The target is a Bys1 family protein from Paracoccidioides brasiliensis.

Target sequence: MRFSPLLLGALAALTPAAQAVGNAIVINKCTFPAFLNSVGSQIGPEKYLAPNGGRYSEPFRRDPQSGGIALKITRESGGLVKGAPQTIYAYNLNNNLIWYDLSNVFGNPFEPKALRLSPSDTRCPTIFWPNGVPPAGSQTRNCQPNSDVILTLCA

Starting nanobody, numbered sequentially along the chain: QVQLVESGGGLVQAGGSLRLSCAASGRGFRYYVIGWFRQAPGKEREFVAAINLLFGNTYYADSVKGRFTISRDNAKNTVYLQMNSLKPEDTAVYYCAAALLGGVVISKPESYDYWGQGTQVTVSS

The predicted pose of the binder on its target:
């Protein structure tokens, strides 16, 4: 009796919210720290990405009041509020697809280190910036929504 | 810096159609949400529709759903508002606005950083 109610309650509470979607993941392979905020209609708390493997993960989410979710990444604590150079991993769940994009604003914080934004579903396109600087052309792609989509800093 | 110029307003009979255009210039425009807002005399500026240029999502106020369609032409850096089944209540100055993705509340005018000068739409009985 004790196990059944707890399992049912936990599964019910998590299952409706999960929507069978993958995760947005950021992995810091740089030898220096990075700082991340998950931003929809509100700015989420700053997350520390430790050098040499620090990571952040969130399930893909919707924010009905915003135009998508932006994982905004800087090289200094408080960088978002200070207007420091940012790399932005943006994503959007739309029409049974996960859309992902990579961009920089206010500078190129990871130049000259590589940036790689890769779905775990290897049939979906990778965005690769060999020097941390956006190339010409669209940096927006999509994948089936169950794939993770992983940004590696200093790839 | 993004600069926005609206066009396509005019006088139309109730039940008619108009297409508004918002022509944009500036670097990085594709990273913006473009919103249409309108303001009737003596009223607050109200949300009409928006498009996320990066991901293509569209948003509509309840008062215009099914009648208005927002779209874009990437080659021309232009966003369109197709307005069908127009009513006298749609009479207003229509403004196009732009905000960077992330931290924008789609329906809130104060979330938008750049504004056009507006174009008048008048719907007569």
């Amino acid at each position: 009796m004790r196990f059944s109610p707890l399992l049912l309650g936990a599964l019910a509470a998590l299952t409706p919210a999960a929507q069978a979607v993958g995760n947005a993941i950021v992995i810091n392979k740089c030898t220096f720290p990075a700082f991340l905020n998950s931003v929809g209609s509100q700015i989420g708390p700053e997350k520390y990405l430790a050098p040499n493997g620090g990571r952040y993960s969130e399930p893909f989410r919707r924010d009905p009041q915003s135009g998508g979710i932006a994982l905004k990444i800087t090289r200094e604590s408080g960088g978002l509020v200070k207007g420091a150079p940012q790399t932005i991993y943006a994503y959007n769940l739309n029409n049974n697809l996960i859309w992902y994009d990579l961009s920089n604003v206010f500078g190129n914080p990871f130049e000259p280190k590589a940036l790689r934004l890769s779905p775990s579903d290897t049939r979906c396109p990778t965005i690769f910036w060999p020097n941390g600087v956006p190339p010409a052309g669209s940096q927006t792609r999509n994948c089936q929504p169950n794939s993770d989509v992983i940004l590696t800093l200093c790839a | 810096q993004v600069q926005l110029v609206e066009s396509g307003g005019g006088l139309v009979q109730a039940g008619g159609s108009l297409r508004l255009s918002c022509a944009a210039s500036g670097r990085g425009f594709r990273y913006y949400v473009i919103g249409w807002f309108r303001q009737a005399p003596g009223k607050e500026r109200e949300f009409v529709a928006a498009i996320n240029l990066l991901f293509g999502n569209t948003y509509y106020a309840d008062s215009v759903k099914g009648r208005f369609t927002i779209s874009r032409d990437n080659a021309k850096n232009t966003v369109y508002l197709q307005m069908n089944s127009l009513k006298p209540e749609d009479t207003a100055v229509y403004y196009c606005a732009a905000a960077l993705l992330g931290g924008v509340v789609i329906s809130k005018p104060e979330s938008y950083d750049y504004w056009g000068q507006g174009t008048q739409v008048t719907v007569s009985s």

All structures and binding effects described here are predicted by computation, and none has been measured.

The first candidate, G103I in CDR3, is predicted to diminish binding. Binder G103 makes a backbone-to-backbone hydrogen bond with target G40, whereas the isoleucine version cannot be placed reliably on the target. Glycine lets two backbones approach closely, and a branched side chain probably obstructs that approach. The starting design remains the parent, the design on which the next substitution is made.

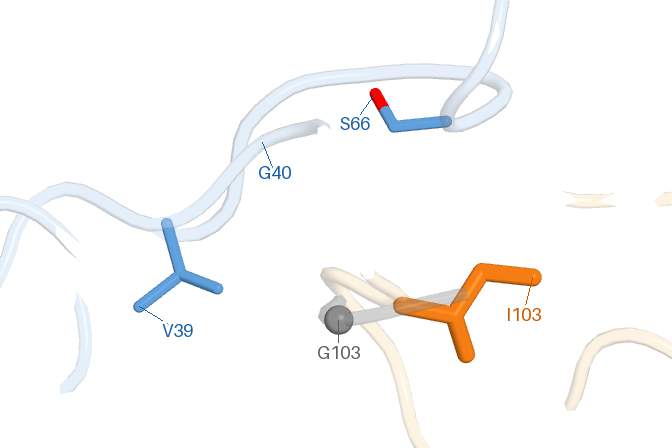
G103I near target V39, G40 and S66, with the old side chain in gray, the new one in orange and target residues in blue. Each close-up shows one of several predicted models, with close polar atoms joined by dashes; the text goes by what most predictions agree on, which may be fewer bonds.

V33T in CDR1 is predicted to leave binding essentially unchanged. Neither valine nor the similarly shaped threonine keeps a steady contact with the target. Elsewhere, binder L100 gains packing against target V105 and F106, and binder V104 a backbone hydrogen bond with target G40, but these bring no clear benefit. The parent is kept.

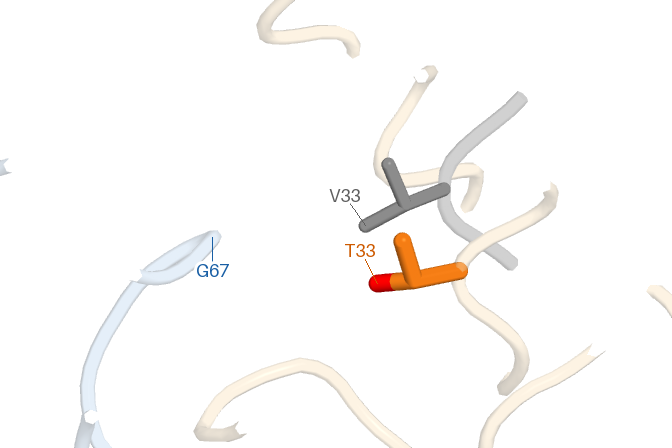
V33T, shown with target G67.

Little change in binding is predicted for V104S in CDR3. Valine and serine alike only graze target G40, S41, Q65 and S66, although binder L101 now rests against target G68. So lightly engaged a position seems to accept either a small hydrophobic or a small polar side chain. The substitution is not carried forward.

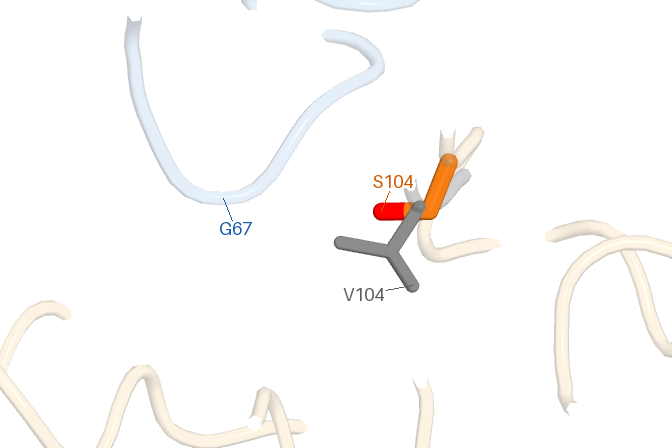
V104S, shown with target G67.

Also in CDR3, G102E is predicted to diminish binding. The glycine lightly brushes target V39, G40 and K72, and with glutamate no dependable binding mode emerges. A nearby lysine might seem to invite an acidic partner, but a salt bridge needs room and suitable geometry, which this spot may lack. The parent stands.

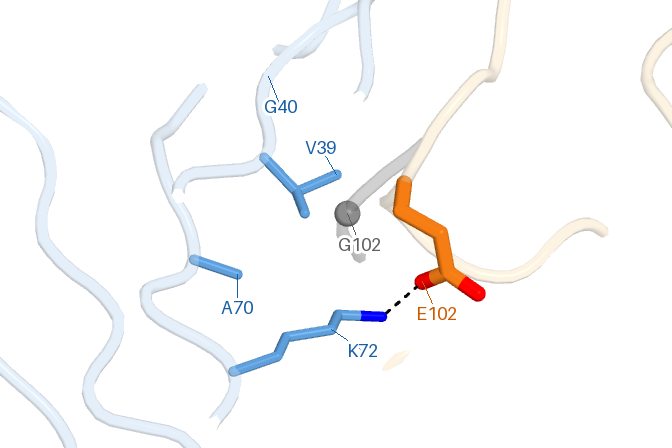
G102E beside target V39, G40, A70 and K72.

The CDR1 substitution Y31W is predicted to diminish binding. Tyrosine packs against target S103, while the tryptophan candidate has no trustworthy placement. Both residues are aromatic, but the larger double ring may not fit where the single ring lies. Tyrosine stays.

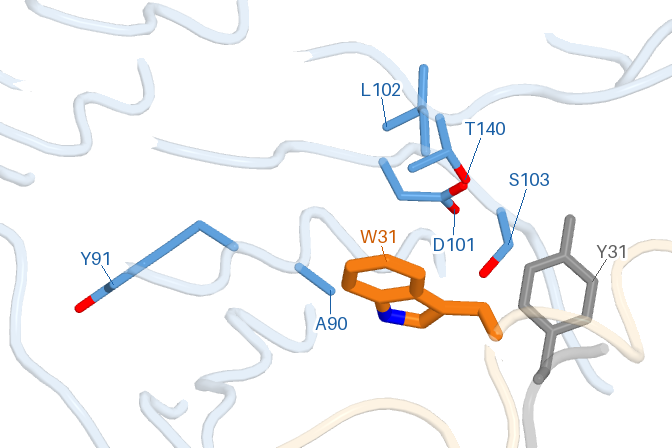
Y31W with target A90, Y91, D101, S103 and T140.

L54I in CDR2 is predicted to boost binding greatly. Isoleucine keeps leucine's packing against target D101 and adds a hydrogen bond from its backbone to target T140. CDR3 also engages more fully: binder L100 meets target F106, binder L101 meets target G68, and the backbone of binder G102 hydrogen-bonds to target K72. Isoleucine is the same size as leucine but branches closer to the backbone, which may settle CDR2 in a way that seats the neighboring loop better. This candidate becomes the parent.

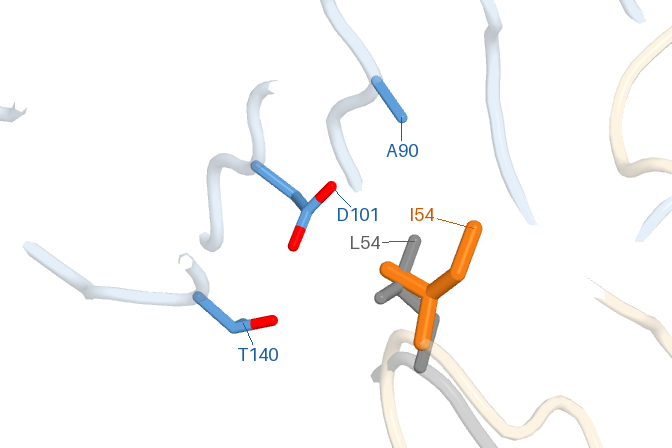
L54I next to target A90, D101 and T140.

For I106H in CDR3, the prediction is sharply diminished binding. Isoleucine packs against target Q65 and S66 and makes a backbone-to-backbone hydrogen bond with Q65. Histidine keeps that bond and adds another to the Q65 backbone, but loses the packing on S66. The nanobody also shifts, breaking the contacts of binder Y31 with target S103, binder L101 with target G68, and binder G102 with target K72. An extra hydrogen bond apparently cannot pay for a poorer overall fit, and the parent is retained.

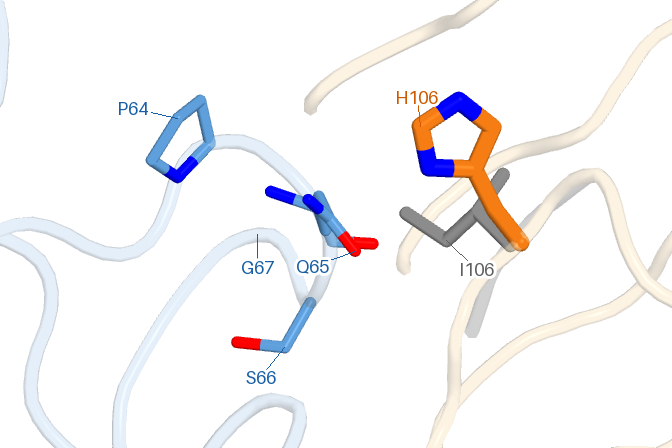
I106H along target P64, Q65, S66 and G67.

The pair N52G/G102S, in CDR2 and CDR3, is predicted to diminish binding greatly. Binder N52 hydrogen-bonds to the backbone of target G67, a contact that glycine gives up. Serine at 102 preserves the backbone bond to target K72, but its neighbors let go: binder L101 loses target G68 and K72, and binder G103 loses target G40. Binder Y59 gains a hydrogen bond to the target S66 backbone. The loss cannot be assigned to either substitution alone, and neither is kept.

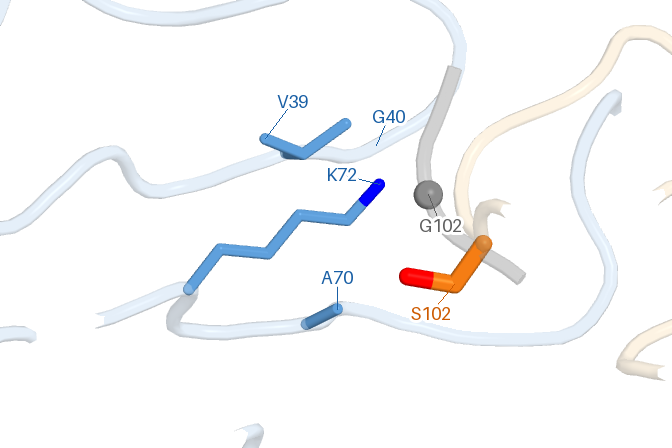
The G102S substitution of the pair, with target V39, G40, A70 and K72.

R30W in CDR1 is predicted to diminish binding severely. In this parent the arginine only skims target G137, although in the starting design it forms a salt bridge with target D101. The tryptophan candidate finds no convincing position on the target. Lost charge or added bulk could be responsible, but the parent's faint contact does not explain so large an effect. Arginine stays.

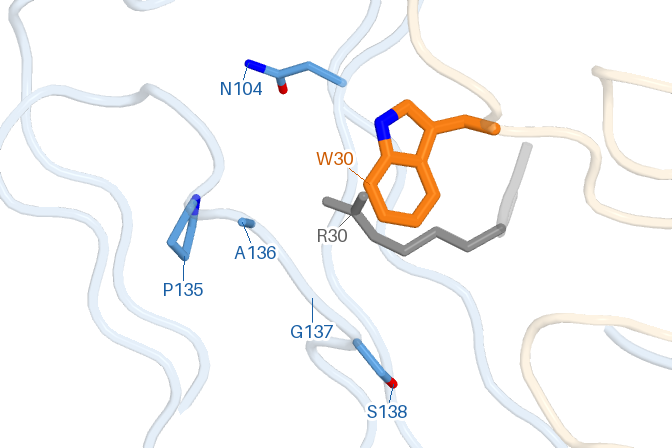
R30W laid onto the parent's pose, near target P135, A136, G137 and S138.

A steep drop in binding is predicted for F55Y in CDR2. Phenylalanine lies against a broad patch formed by target A90, Y91, N92, W99, Y100, D101 and T140, and with tyrosine the arrangement of the complex becomes uncertain. Tyrosine differs only by a hydroxyl, which suggests that this patch offers neither room nor a hydrogen-bonding partner at the ring's tip. The parent is unchanged.

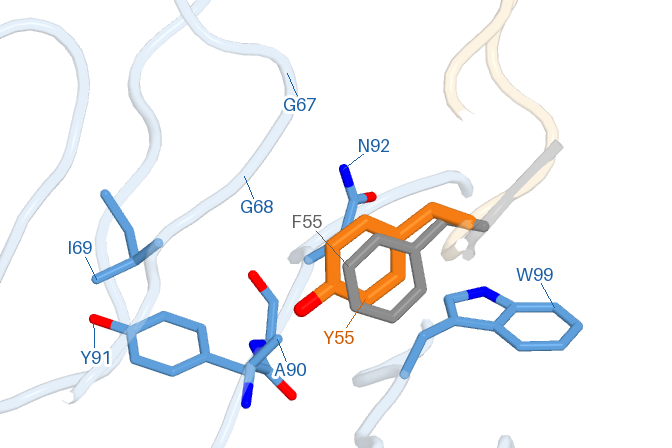
F55Y laid onto the parent's pose, with target I69, A90, Y91, N92 and W99.

L100W in CDR3 is predicted to diminish binding markedly. Leucine packs against target F106, and tryptophan reaches target V105 as well. Next door, however, binder L101 loses target G68, and both binder L101 and G102 lose their backbone hydrogen bonds to target K72. The large ring seems to win local contact by pulling the rest of the loop out of place. Leucine is kept.

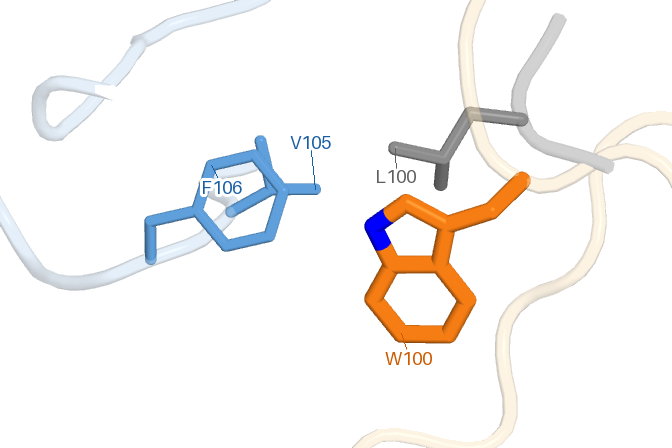
L100W against target V105 and F106.

Together, F55L/Y59S in CDR2 are predicted to diminish binding greatly. In the parent, binder F55 covers the patch around target Y91 and W99, while binder Y59 has only glancing contact with target P64 and G67. With both rings gone, no reliable complex is obtained. The extensive packing of F55 makes its replacement the likelier cause, though the pair does not separate the effects. Both are set aside.

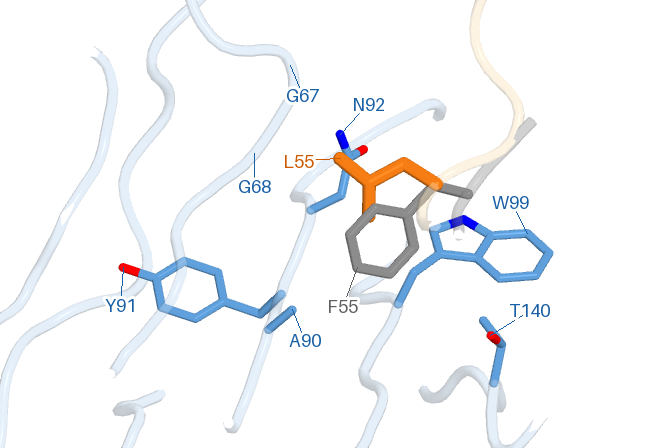
The F55L substitution of the pair, laid onto the parent's pose, with target A90, Y91, N92, W99 and T140.

Y31G in CDR1 is predicted to diminish binding. Removing the side chain removes the packing against target S103, and binder N57 also loses its hydrogen bond to target N92. Taken with Y31W, this suggests that the site needs filling but has a size limit. The parent keeps its tyrosine.

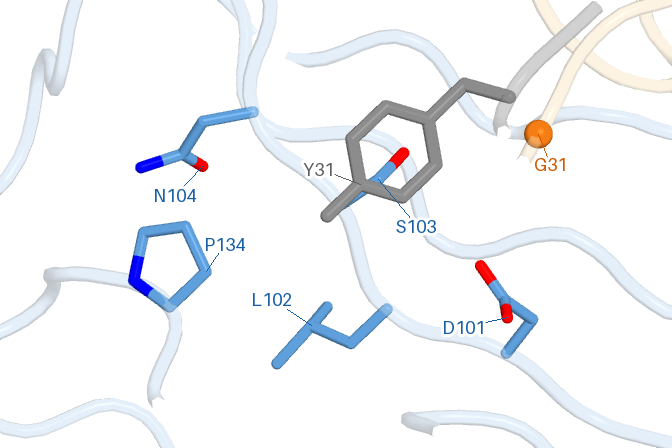
Y31G beside target D101, L102, S103 and N104.

With I106P in CDR3, binding is predicted to diminish sharply. Isoleucine's backbone hydrogen bond with target Q65 and its packing along Q65 and S66 give way to a faint touch on Q65. Binder F55 also loses target Y100, and binder L101 loses target G68 and K72. Proline has no amide hydrogen to donate and restricts the backbone, either of which could spoil the pairing. Histidine fares poorly even with that pairing intact, so side-chain fit probably matters too. Isoleucine remains.

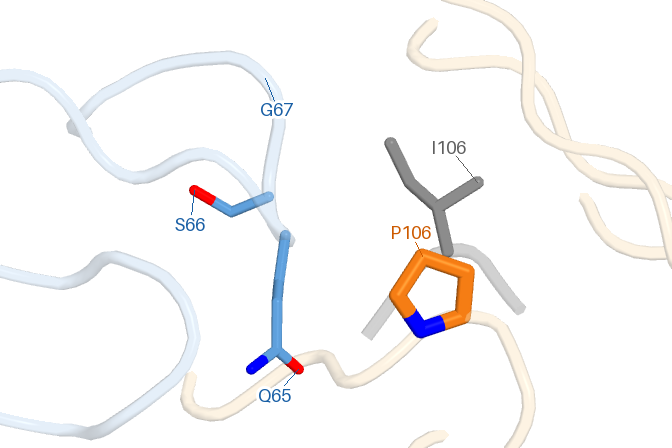
I106P with target Q65, S66 and G67.

N57S in CDR2 is predicted to diminish binding greatly. Asparagine hydrogen-bonds to target N92, whereas the shorter serine merely grazes target G67. The nanobody moves, and binder F55 loses contact with target Y100, D101 and T140. Asparagine may therefore help hold the neighboring ring in position. The substitution is dropped.

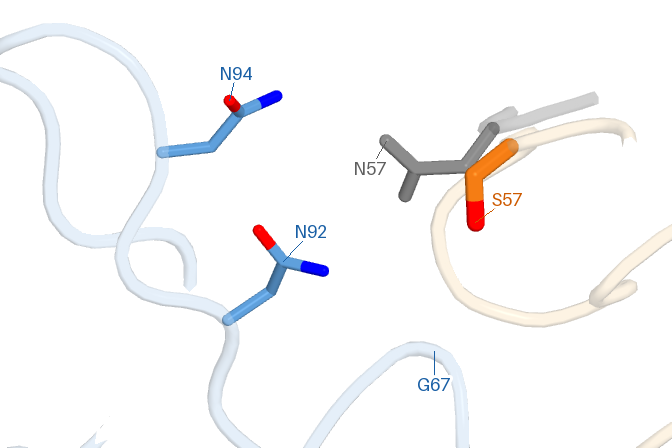
N57S near target G67, N92 and N94.

Diminished binding is predicted for R30N in CDR1. Arginine's light touch on target G137 disappears, and asparagine makes no lasting contact in its place. These contacts explain little, but both replacements tried here remove the positive charge, so a long, basic side chain may be useful within reach of target D101. The parent carries on.

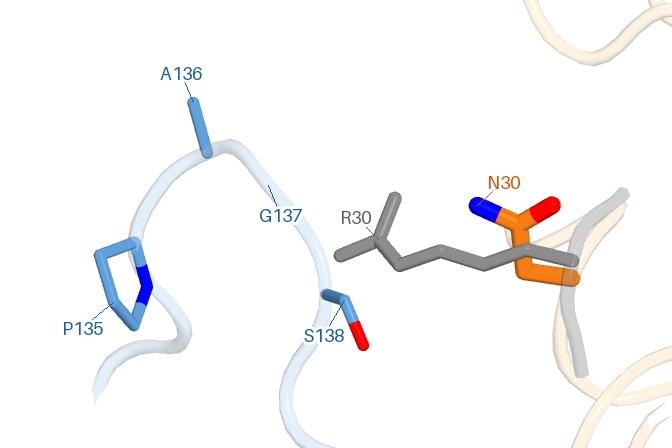
R30N with target P135, A136, G137 and S138.

L101F in CDR3 is predicted to boost binding. Leucine packs against target G68 and hydrogen-bonds through its backbone to target K72. Phenylalanine gives up that bond but spreads across target G67, G68, I69, A70 and A90. Glycines and alanines leave an open surface that plausibly suits a flat ring. The gain comes even though binder N52 and N57 lose their hydrogen bonds to target G67 and N92, respectively, so neither bond appears indispensable. This candidate is the new parent.

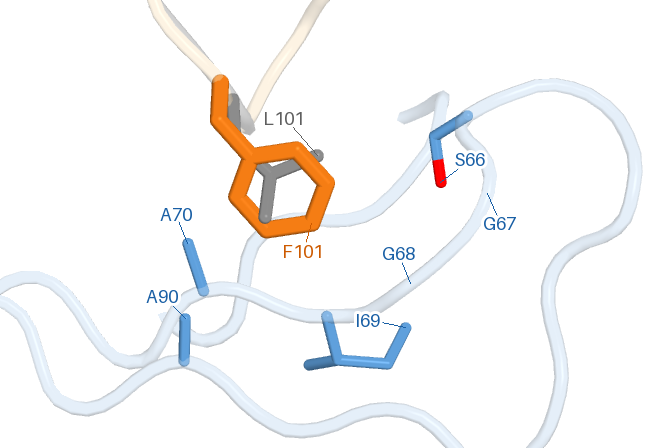
L101F against target G67, G68, I69, A70 and A90.

The combination N52I/I106L, in CDR2 and CDR3, is predicted to boost binding. In this parent, binder N52 hardly reaches target G67, whereas isoleucine packs against it, as binder Y59 now does too. Leucine at 106 preserves both the backbone bond with target Q65 and the packing along Q65 and S66. Some contacts lapse: binder L100 with target F106, binder F101 with target G67, and binder G103 with target G40. Hydrophobic cover over G67 may be the source of the gain, but neither substitution is tested alone. Both are carried forward.

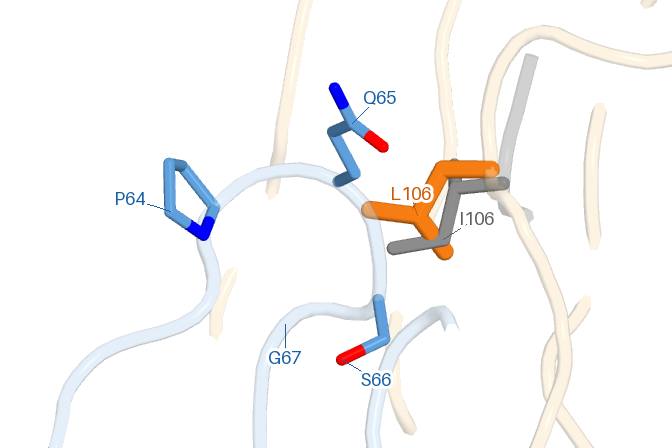
The I106L substitution of the pair, with target P64, Q65, S66 and G67.

The best design overall carries N52I/L54I/L101F/I106L. It has a confidently modelled interface and is predicted to bind far better than the starting nanobody.

Its sequence is: QVQLVESGGGLVQAGGSLRLSCAASGRGFRYYVIGWFRQAPGKEREFVAAIILIFGNTYYADSVKGRFTISRDNAKNTVYLQMNSLKPEDTAVYYCAAALFGGVVLSKPESYDYWGQGTQVTVSS

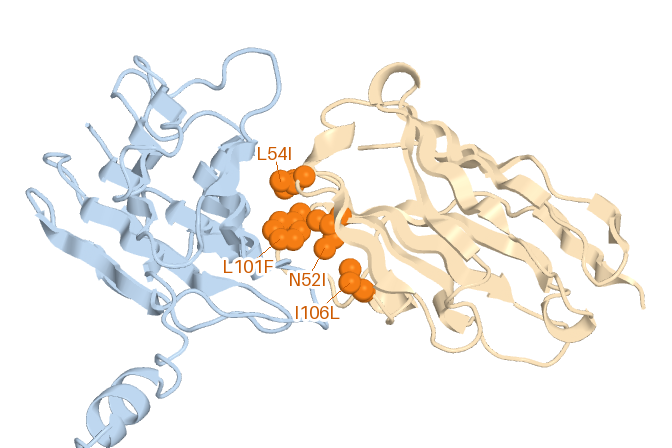
The whole final complex, with the target in pale blue, the binder in pale orange and the side chains that differ from the start as orange spheres.

For this target, the predictions favor close-fitting hydrophobic side chains supported by backbone hydrogen bonds. Binder F55 covers the strand surface around target A90, Y91, N92 and W99, and is best left as phenylalanine. Beside it, isoleucine at binder position 54 lies against target D101, and phenylalanine at 101 covers target G68, I69 and A90. On the adjoining target loop, binder I52 and Y59 rest on G67, while an aliphatic residue at 106, isoleucine or leucine, packs along Q65 and S66 and pairs with the Q65 backbone.

Around this core, the predictions favor arginine at binder position 30, which in the final design forms a salt bridge with target D101 and a hydrogen bond with target T140. They also favor tyrosine at 31 against target S103, and asparagine at 57, which now bonds to the target G67 backbone. Glycine is preferred at binder positions 102 and 103, with the backbone of 102 bonding to target K72, while positions 33 and 104 tolerate the small polar replacements tried.

The changes predicted to hurt are tryptophan at binder position 30, 31 or 100, a hydroxyl on the ring at 55, histidine or proline at 106, sizeable side chains at 102 or 103, and shorter ones at 30, 31 or 57. An added contact is expected to help only when the rest of the interface still fits.